User: The target is a bacterial chorismate mutase domain-containing protein: MGDSEMLEKQRNEIDELDKQLVALFEKRMELVTEIGNIKQKNNLPIFDESREIVVIERAVSRLKDPSYKPYASCFFKDLMTITKKYQRSLFEE

The starting design is a 64-residue minibinder: ESLAKRMIRAFMRPIILGIEQKMMEAKKAGDKELAKKFAKQADQAEDAFLLTLDIVAEIEKALQ

Computed backbone of the complex, before any changes:
Amino acid sequence: MGDSEMLEKQRNEIDELDKQLVALFEKRMELVTEIGNIKQKNNLPIFDESREIVVIERAVSRLKDPSYKPYASCFFKDLMTITKKYQRSLFEE
Amino acid sequence: ESLAKRMIRAFMRPIILGIEQKMMEAKKAGDKELAKKFAKQADQAEDAFLLTLDIVAEIEKALQ
């Protein structure tokens, strides 16, 4: 048997989880868009490090397994960096 | 948080916020190309800020 068959179950299970992640990501992006528009309308900066620290602390506090803490922290940091770039791009329209 | 990281935040926060202020002003003026330029500069400044914090954190960890 080849390597692809060895991991087939695990890859299928990740694929199902990724479908849920994509749905949540799109829902999150709808709110990110709304927040970006509110910030533009009210002359508020996109960059808000104090808020981002709170978001990361809350996300990490929800972990059942603390060994994931540094990785979840990086995940949310990177997610917010991506979404801030998207929000700044709205100013180009 | 270490003194080095606090100094990096104190230095970089006003730079990023200042670029974003120019981006917002350009948008209000209807200058889409200038707004695009400042949006890209804000992205770059924040990328540099985050990278600098990561590098300092690794250096400090190694010196413990």

How does it sit on the target?

Reply: All structures and binding effects here are computed, not measured. Two binder helices form the interface. On the first, Arg13, Ile16 and Leu17 gather around the target's loop residue Phe47, while Met23 and Met24 rest against target Phe91. Binder Glu20 hydrogen-bonds to the loop's backbone and pairs with target Arg88. The second helix presents acidic side chains to target Lys77, Lys84, Lys85 and Arg88. Each mutant is made from, and compared with, the best binder so far, called the template.

User: Describe how the D47L+L53F mutant binds compared with the template.

Reply: It is predicted to bind more weakly. On the second helix, Leu47 gives up aspartate's salt bridge to target Lys85 and only grazes target Thr81. Binder Leu53 brushes target Glu49, whereas Phe53 finds no lasting partner. The added hydrophobic surface seems not to repay the lost charge pair.

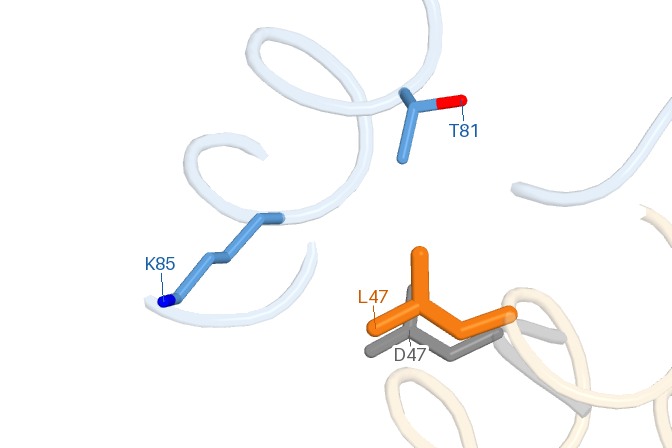
D47L beside target Thr81 and Lys85, with the old side chain gray, the new one orange and target residues blue. These views use one predicted model apiece and draw its polar contacts as dashes; a bond that most other predictions lack is treated as absent in the text.

User: How does E20R+F49M affect recognition of the target?

Reply: Predicted recognition suffers greatly, and no reliable binding pose emerges. Arginine puts a positive charge where binder Glu20 pairs with target Arg88, probably causing repulsion. Methionine also removes the binder's aromatic ring beside target Phe47 and Glu49.

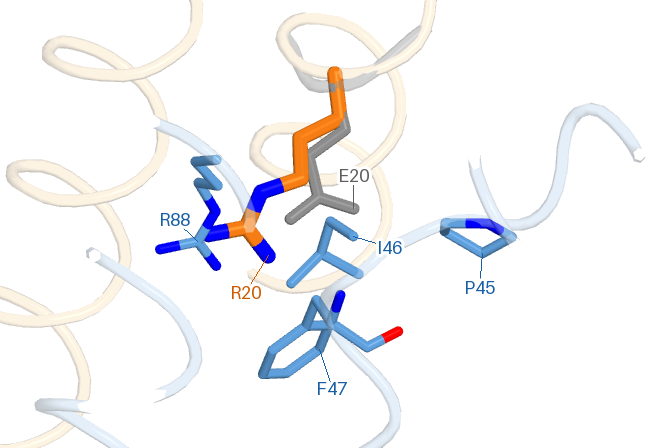
E20R laid onto the template's pose, near target Ile46, Phe47 and Arg88.

User: What does E20D+A35Y do to the strength of the complex?

Reply: It is expected to weaken it, leaving the binder's placement uncertain. Aspartate keeps the charge but may be too short to reach both the target's loop backbone and Arg88. Tyrosine adds bulk where binder Ala35 just meets target Phe91.

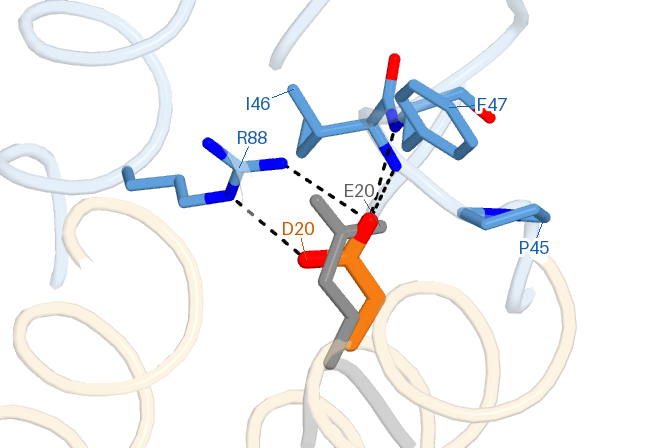
E20D near target Ile46, Phe47 and Arg88.

User: How does the R9Q+D47S mutant bind?

Reply: Less tightly than the template, by prediction, and without a settled pose. Binder Arg9 and Asp47 form salt bridges with target Glu49 and Lys85 respectively, and neutral side chains cannot preserve either pairing.

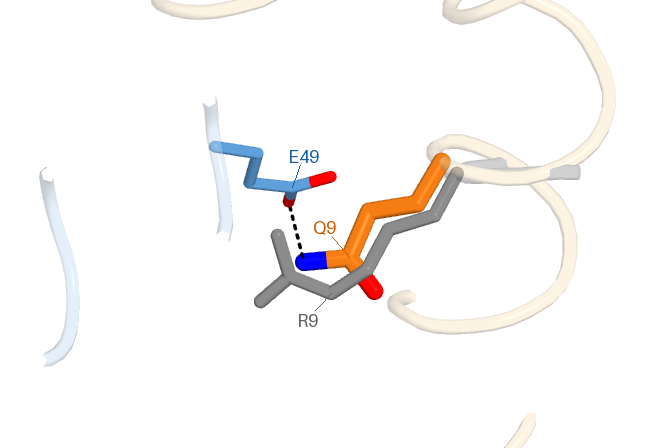
R9Q beside target Glu49.

User: Help me understand the effect of E46K+D54M on recognition.

Reply: Modelled recognition falls sharply, with no dependable pose. Binder Glu46 bridges target Lys84 and Arg88, and binder Asp54 pairs with target Lys77. Reversing one charge and erasing the other likely spoils the match with this positive surface.

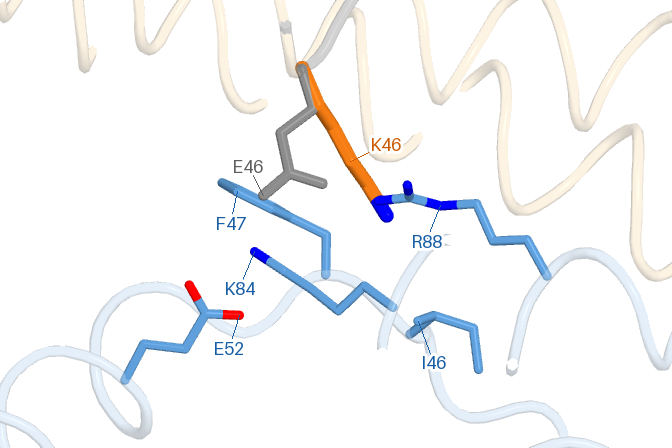
E46K laid onto the template's pose, near target Glu52, Lys84 and Arg88.

User: What does M23D+A42K do to the complex?

Reply: It greatly weakens the predicted complex, whose arrangement becomes unclear. Binder Met23 lies against target Arg88 and Phe91, and binder Ala42 also touches that arginine. Aspartate probably suits the aromatic neighbour poorly, while lysine may crowd and repel the arginine.

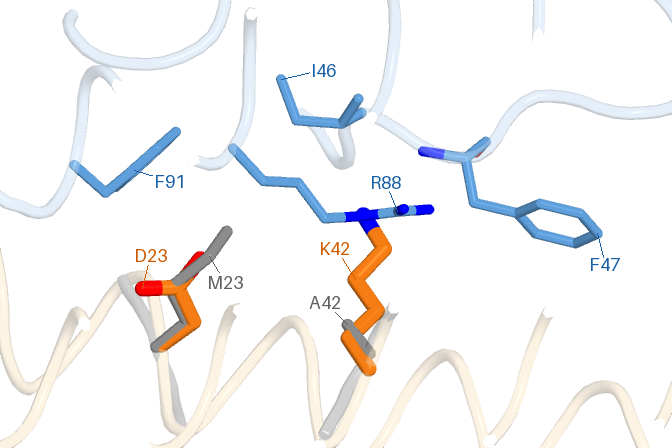
M23D and A42K laid onto the template's pose, near target Arg88 and Phe91.

User: Describe how the R13P+E20H mutant binds.

Reply: It is computed to bind far more weakly and cannot be placed with confidence. Proline removes binder Arg13 from beside target Phe47 and may distort the first helix. Histidine lacks the carboxylate with which binder Glu20 holds the target's backbone and Arg88.

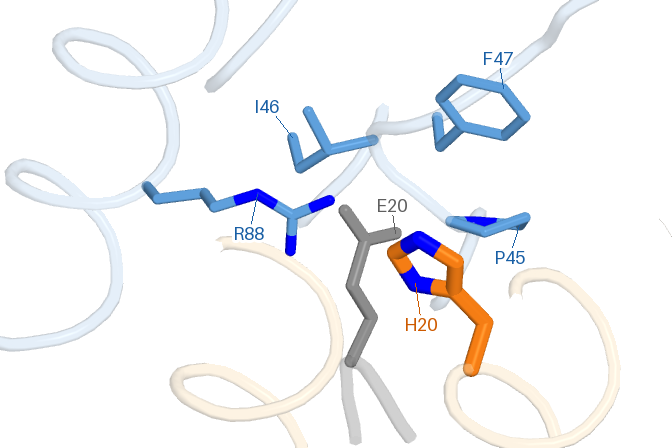
E20H near target Ile46, Phe47 and Arg88.

User: What happens to recognition with I16W+L50N?

Reply: It is predicted to suffer. Binder Ile16 nestles against target Phe47, where tryptophan may be too large, and asparagine replaces a leucine that skims target Thr81. The mutant's pose is too uncertain to show which matters.

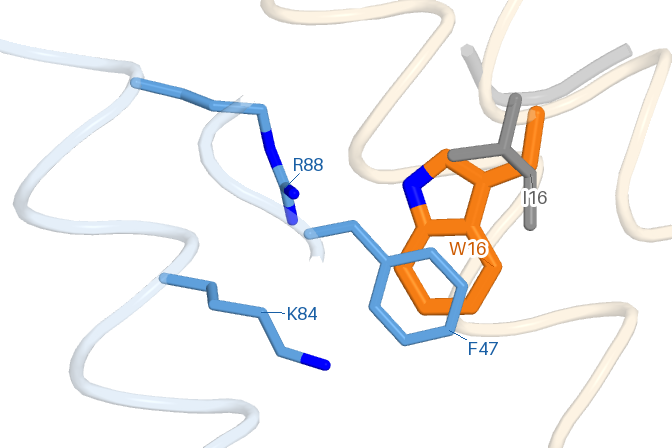
I16W with target Phe47, Lys84 and Arg88.

User: What does M12Y+E46D do to the strength of the complex?

Reply: It strengthens the modelled complex, and this mutant becomes the template. Binder position 12 has no lasting target contact before or after. Binder Asp46 keeps the salt bridges to target Lys84 and Arg88 and stays near the like-charged target Glu52, but no longer packs against the lysine. The shorter acid may fit better, though the contacts do not clearly explain the gain.

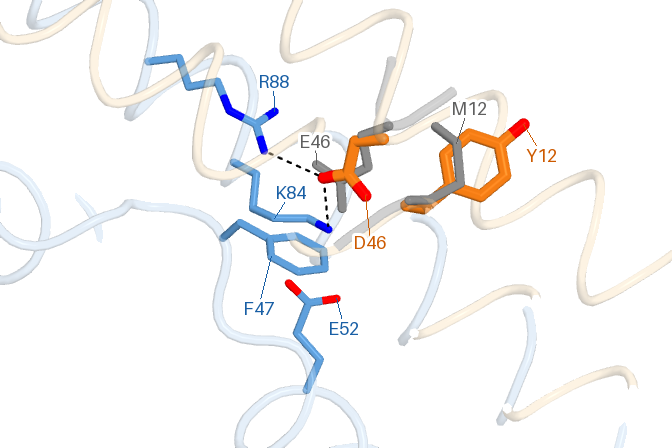
E46D and M12Y, with target Phe47, Glu52, Lys84 and Arg88.

User: How does the E20R+A39L mutant compare with this template?

Reply: Its predicted binding is much weaker, with no trustworthy pose. Arginine again replaces the acid facing target Arg88. Leucine may also overfill the space where binder Ala39 meets target Arg88 and Glu92.

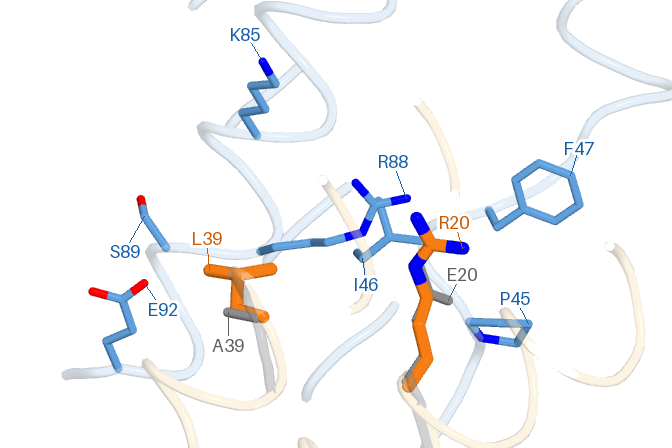
E20R and A39L laid onto the template's pose, near target Phe47, Arg88 and Glu92.

User: How does R9H+D43Y change recognition?

Reply: Computed recognition suffers badly, and the pose is unresolved. Shorter, mostly neutral histidine is unlikely to keep binder Arg9's salt bridge to target Glu49. Tyrosine removes binder Asp43's pairing with target Arg88 and adds bulk beside target Lys85.

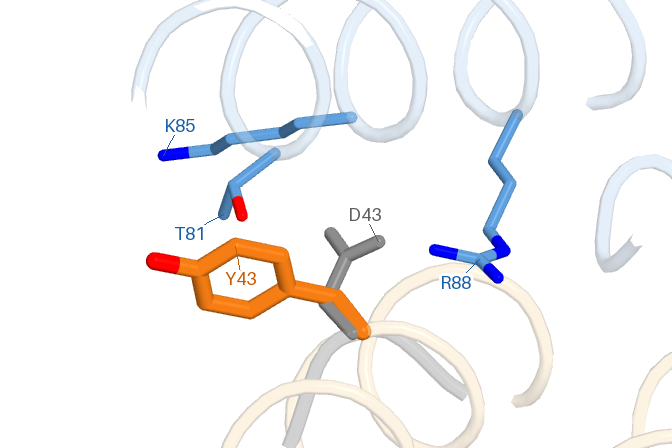
D43Y near target Thr81, Lys85 and Arg88.

User: What does F11K+F49R do to the complex?

Reply: It is predicted to strengthen it, so both replacements enter the template. Binder Arg49 keeps phenylalanine's packing against target Phe47 and Glu49 and adds salt bridges to target Glu49 and Glu52, which plausibly outweigh repulsion from target Lys84. Neither residue at binder position 11 steadily touches the target, though an indirect contribution remains possible.

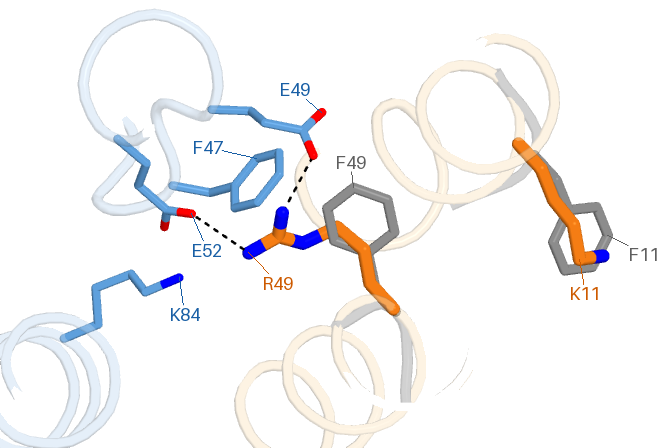
F49R and F11K, with target Phe47, Glu49, Glu52 and Lys84.

User: Describe how the R9M+M23Y mutant binds.

Reply: It is expected to bind far more weakly. Binder Met9 still touches target Glu49 but forms no salt bridge. Binder Tyr23 hydrogen-bonds to the backbone of target Arg88 and Leu90, yet binder positions 23 and 24 both lose their packing against target Phe91. New contacts elsewhere, including a salt bridge from binder Arg13 to target Glu49, apparently cannot compensate.

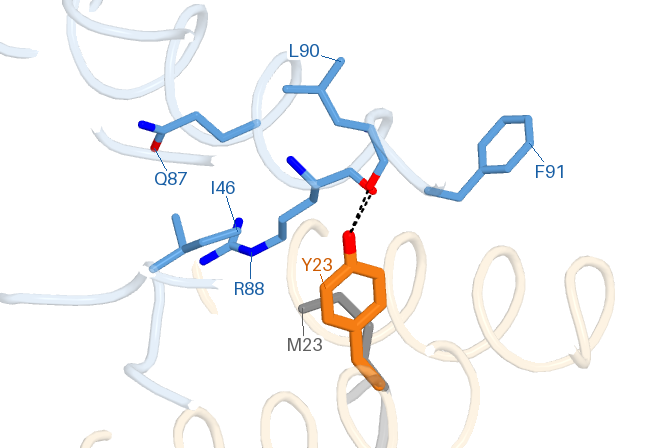
M23Y near target Arg88, Leu90 and Phe91.

User: What is the effect of A10E+D46E on recognition?

Reply: Predicted recognition drops steeply. Binder position 10 makes no steady target contact either way. Binder Glu46 keeps its salt bridges and regains packing against target Lys84, while binder Lys27 slips off target Phe91. These small shifts leave so large a loss unexplained.

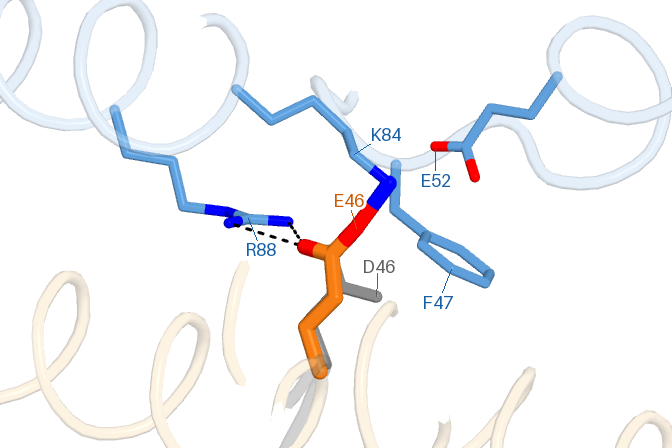
D46E near target Phe47, Glu52, Lys84 and Arg88.

User: What does K27H+K32R do to the strength of the complex?

Reply: It strengthens the computed complex, and both replacements carry forward. Binder His27 keeps contact with target Phe91, trading lysine's hydrogen bond to the target's Glu93 backbone for bonds to target Gln40 and the Phe91 backbone. Binder Lys32 rests on target Glu93, whereas Arg32 only brushes it and Glu92. The compact, polar histidine ring seems the likelier contributor, but neither replacement appears alone.

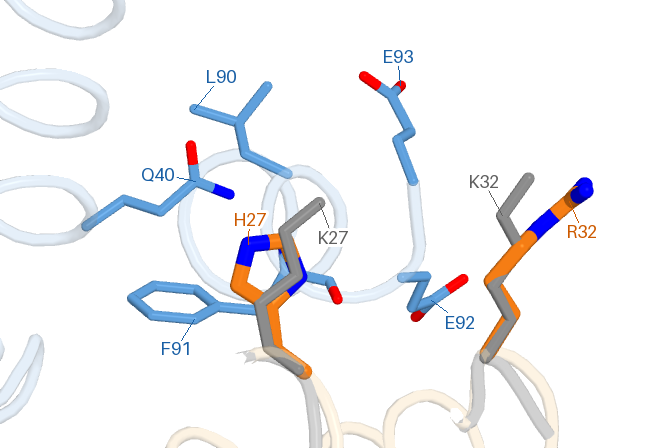
K27H and K32R near target Gln40, Phe91, Glu92 and Glu93.

User: How does the M24R+D46E mutant bind?

Reply: Far more weakly than the template, according to the prediction. Binder Arg24 keeps methionine's contacts with target Asn43, Leu44 and Phe91 and adds a hydrogen bond to that asparagine. Binder Glu46 again leans on target Lys84, while binder Arg49 loses packing against target Glu49. The contacts explain little, but both mutants containing D46E fare poorly, suggesting a preference for aspartate.

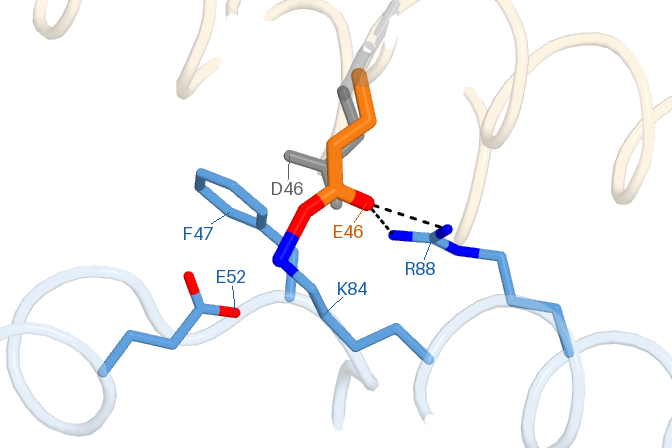
D46E with target Phe47, Glu52, Lys84 and Arg88.

User: Which design ranks best overall?

Reply: The one carrying F11K+M12Y+K27H+K32R+E46D+F49R, predicted to bind far better than the start: ESLAKRMIRAKYRPIILGIEQKMMEAHKAGDRELAKKFAKQADQADDARLLTLDIVAEIEKALQ

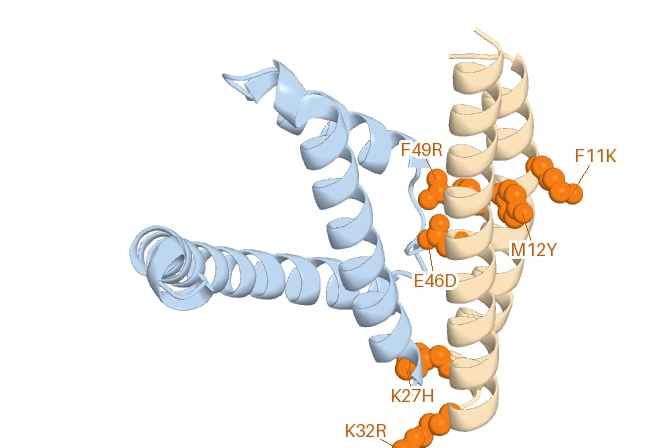
The whole final complex, with the target pale blue, the binder pale orange and side chains that differ from the start as orange spheres.

User: What does this target want from a binder?

Reply: The predictions favor nonpolar packing around two aromatic residues, supported by matched charges. Binder Arg13, Ile16 and Leu17 surround target Phe47, while binder Met23, Met24 and His27 cover target Phe91, the histidine adding hydrogen bonds. Glutamate at binder position 20 reaches both the target's loop backbone and Arg88. Aspartates at binder positions 43, 46, 47 and 54 face the target's positive helix, and arginines at 9 and 49 meet the acidic patch around target Glu49.

Because the replacements come in pairs, individual preferences are inferences. Still, the predictions favor keeping binder positions 39 and 42 small, and they disfavor removing or reversing paired charges, shortening binder Glu20, lengthening binder Asp46, putting proline at 13 or tryptophan at 16, and giving up packing on target Phe91.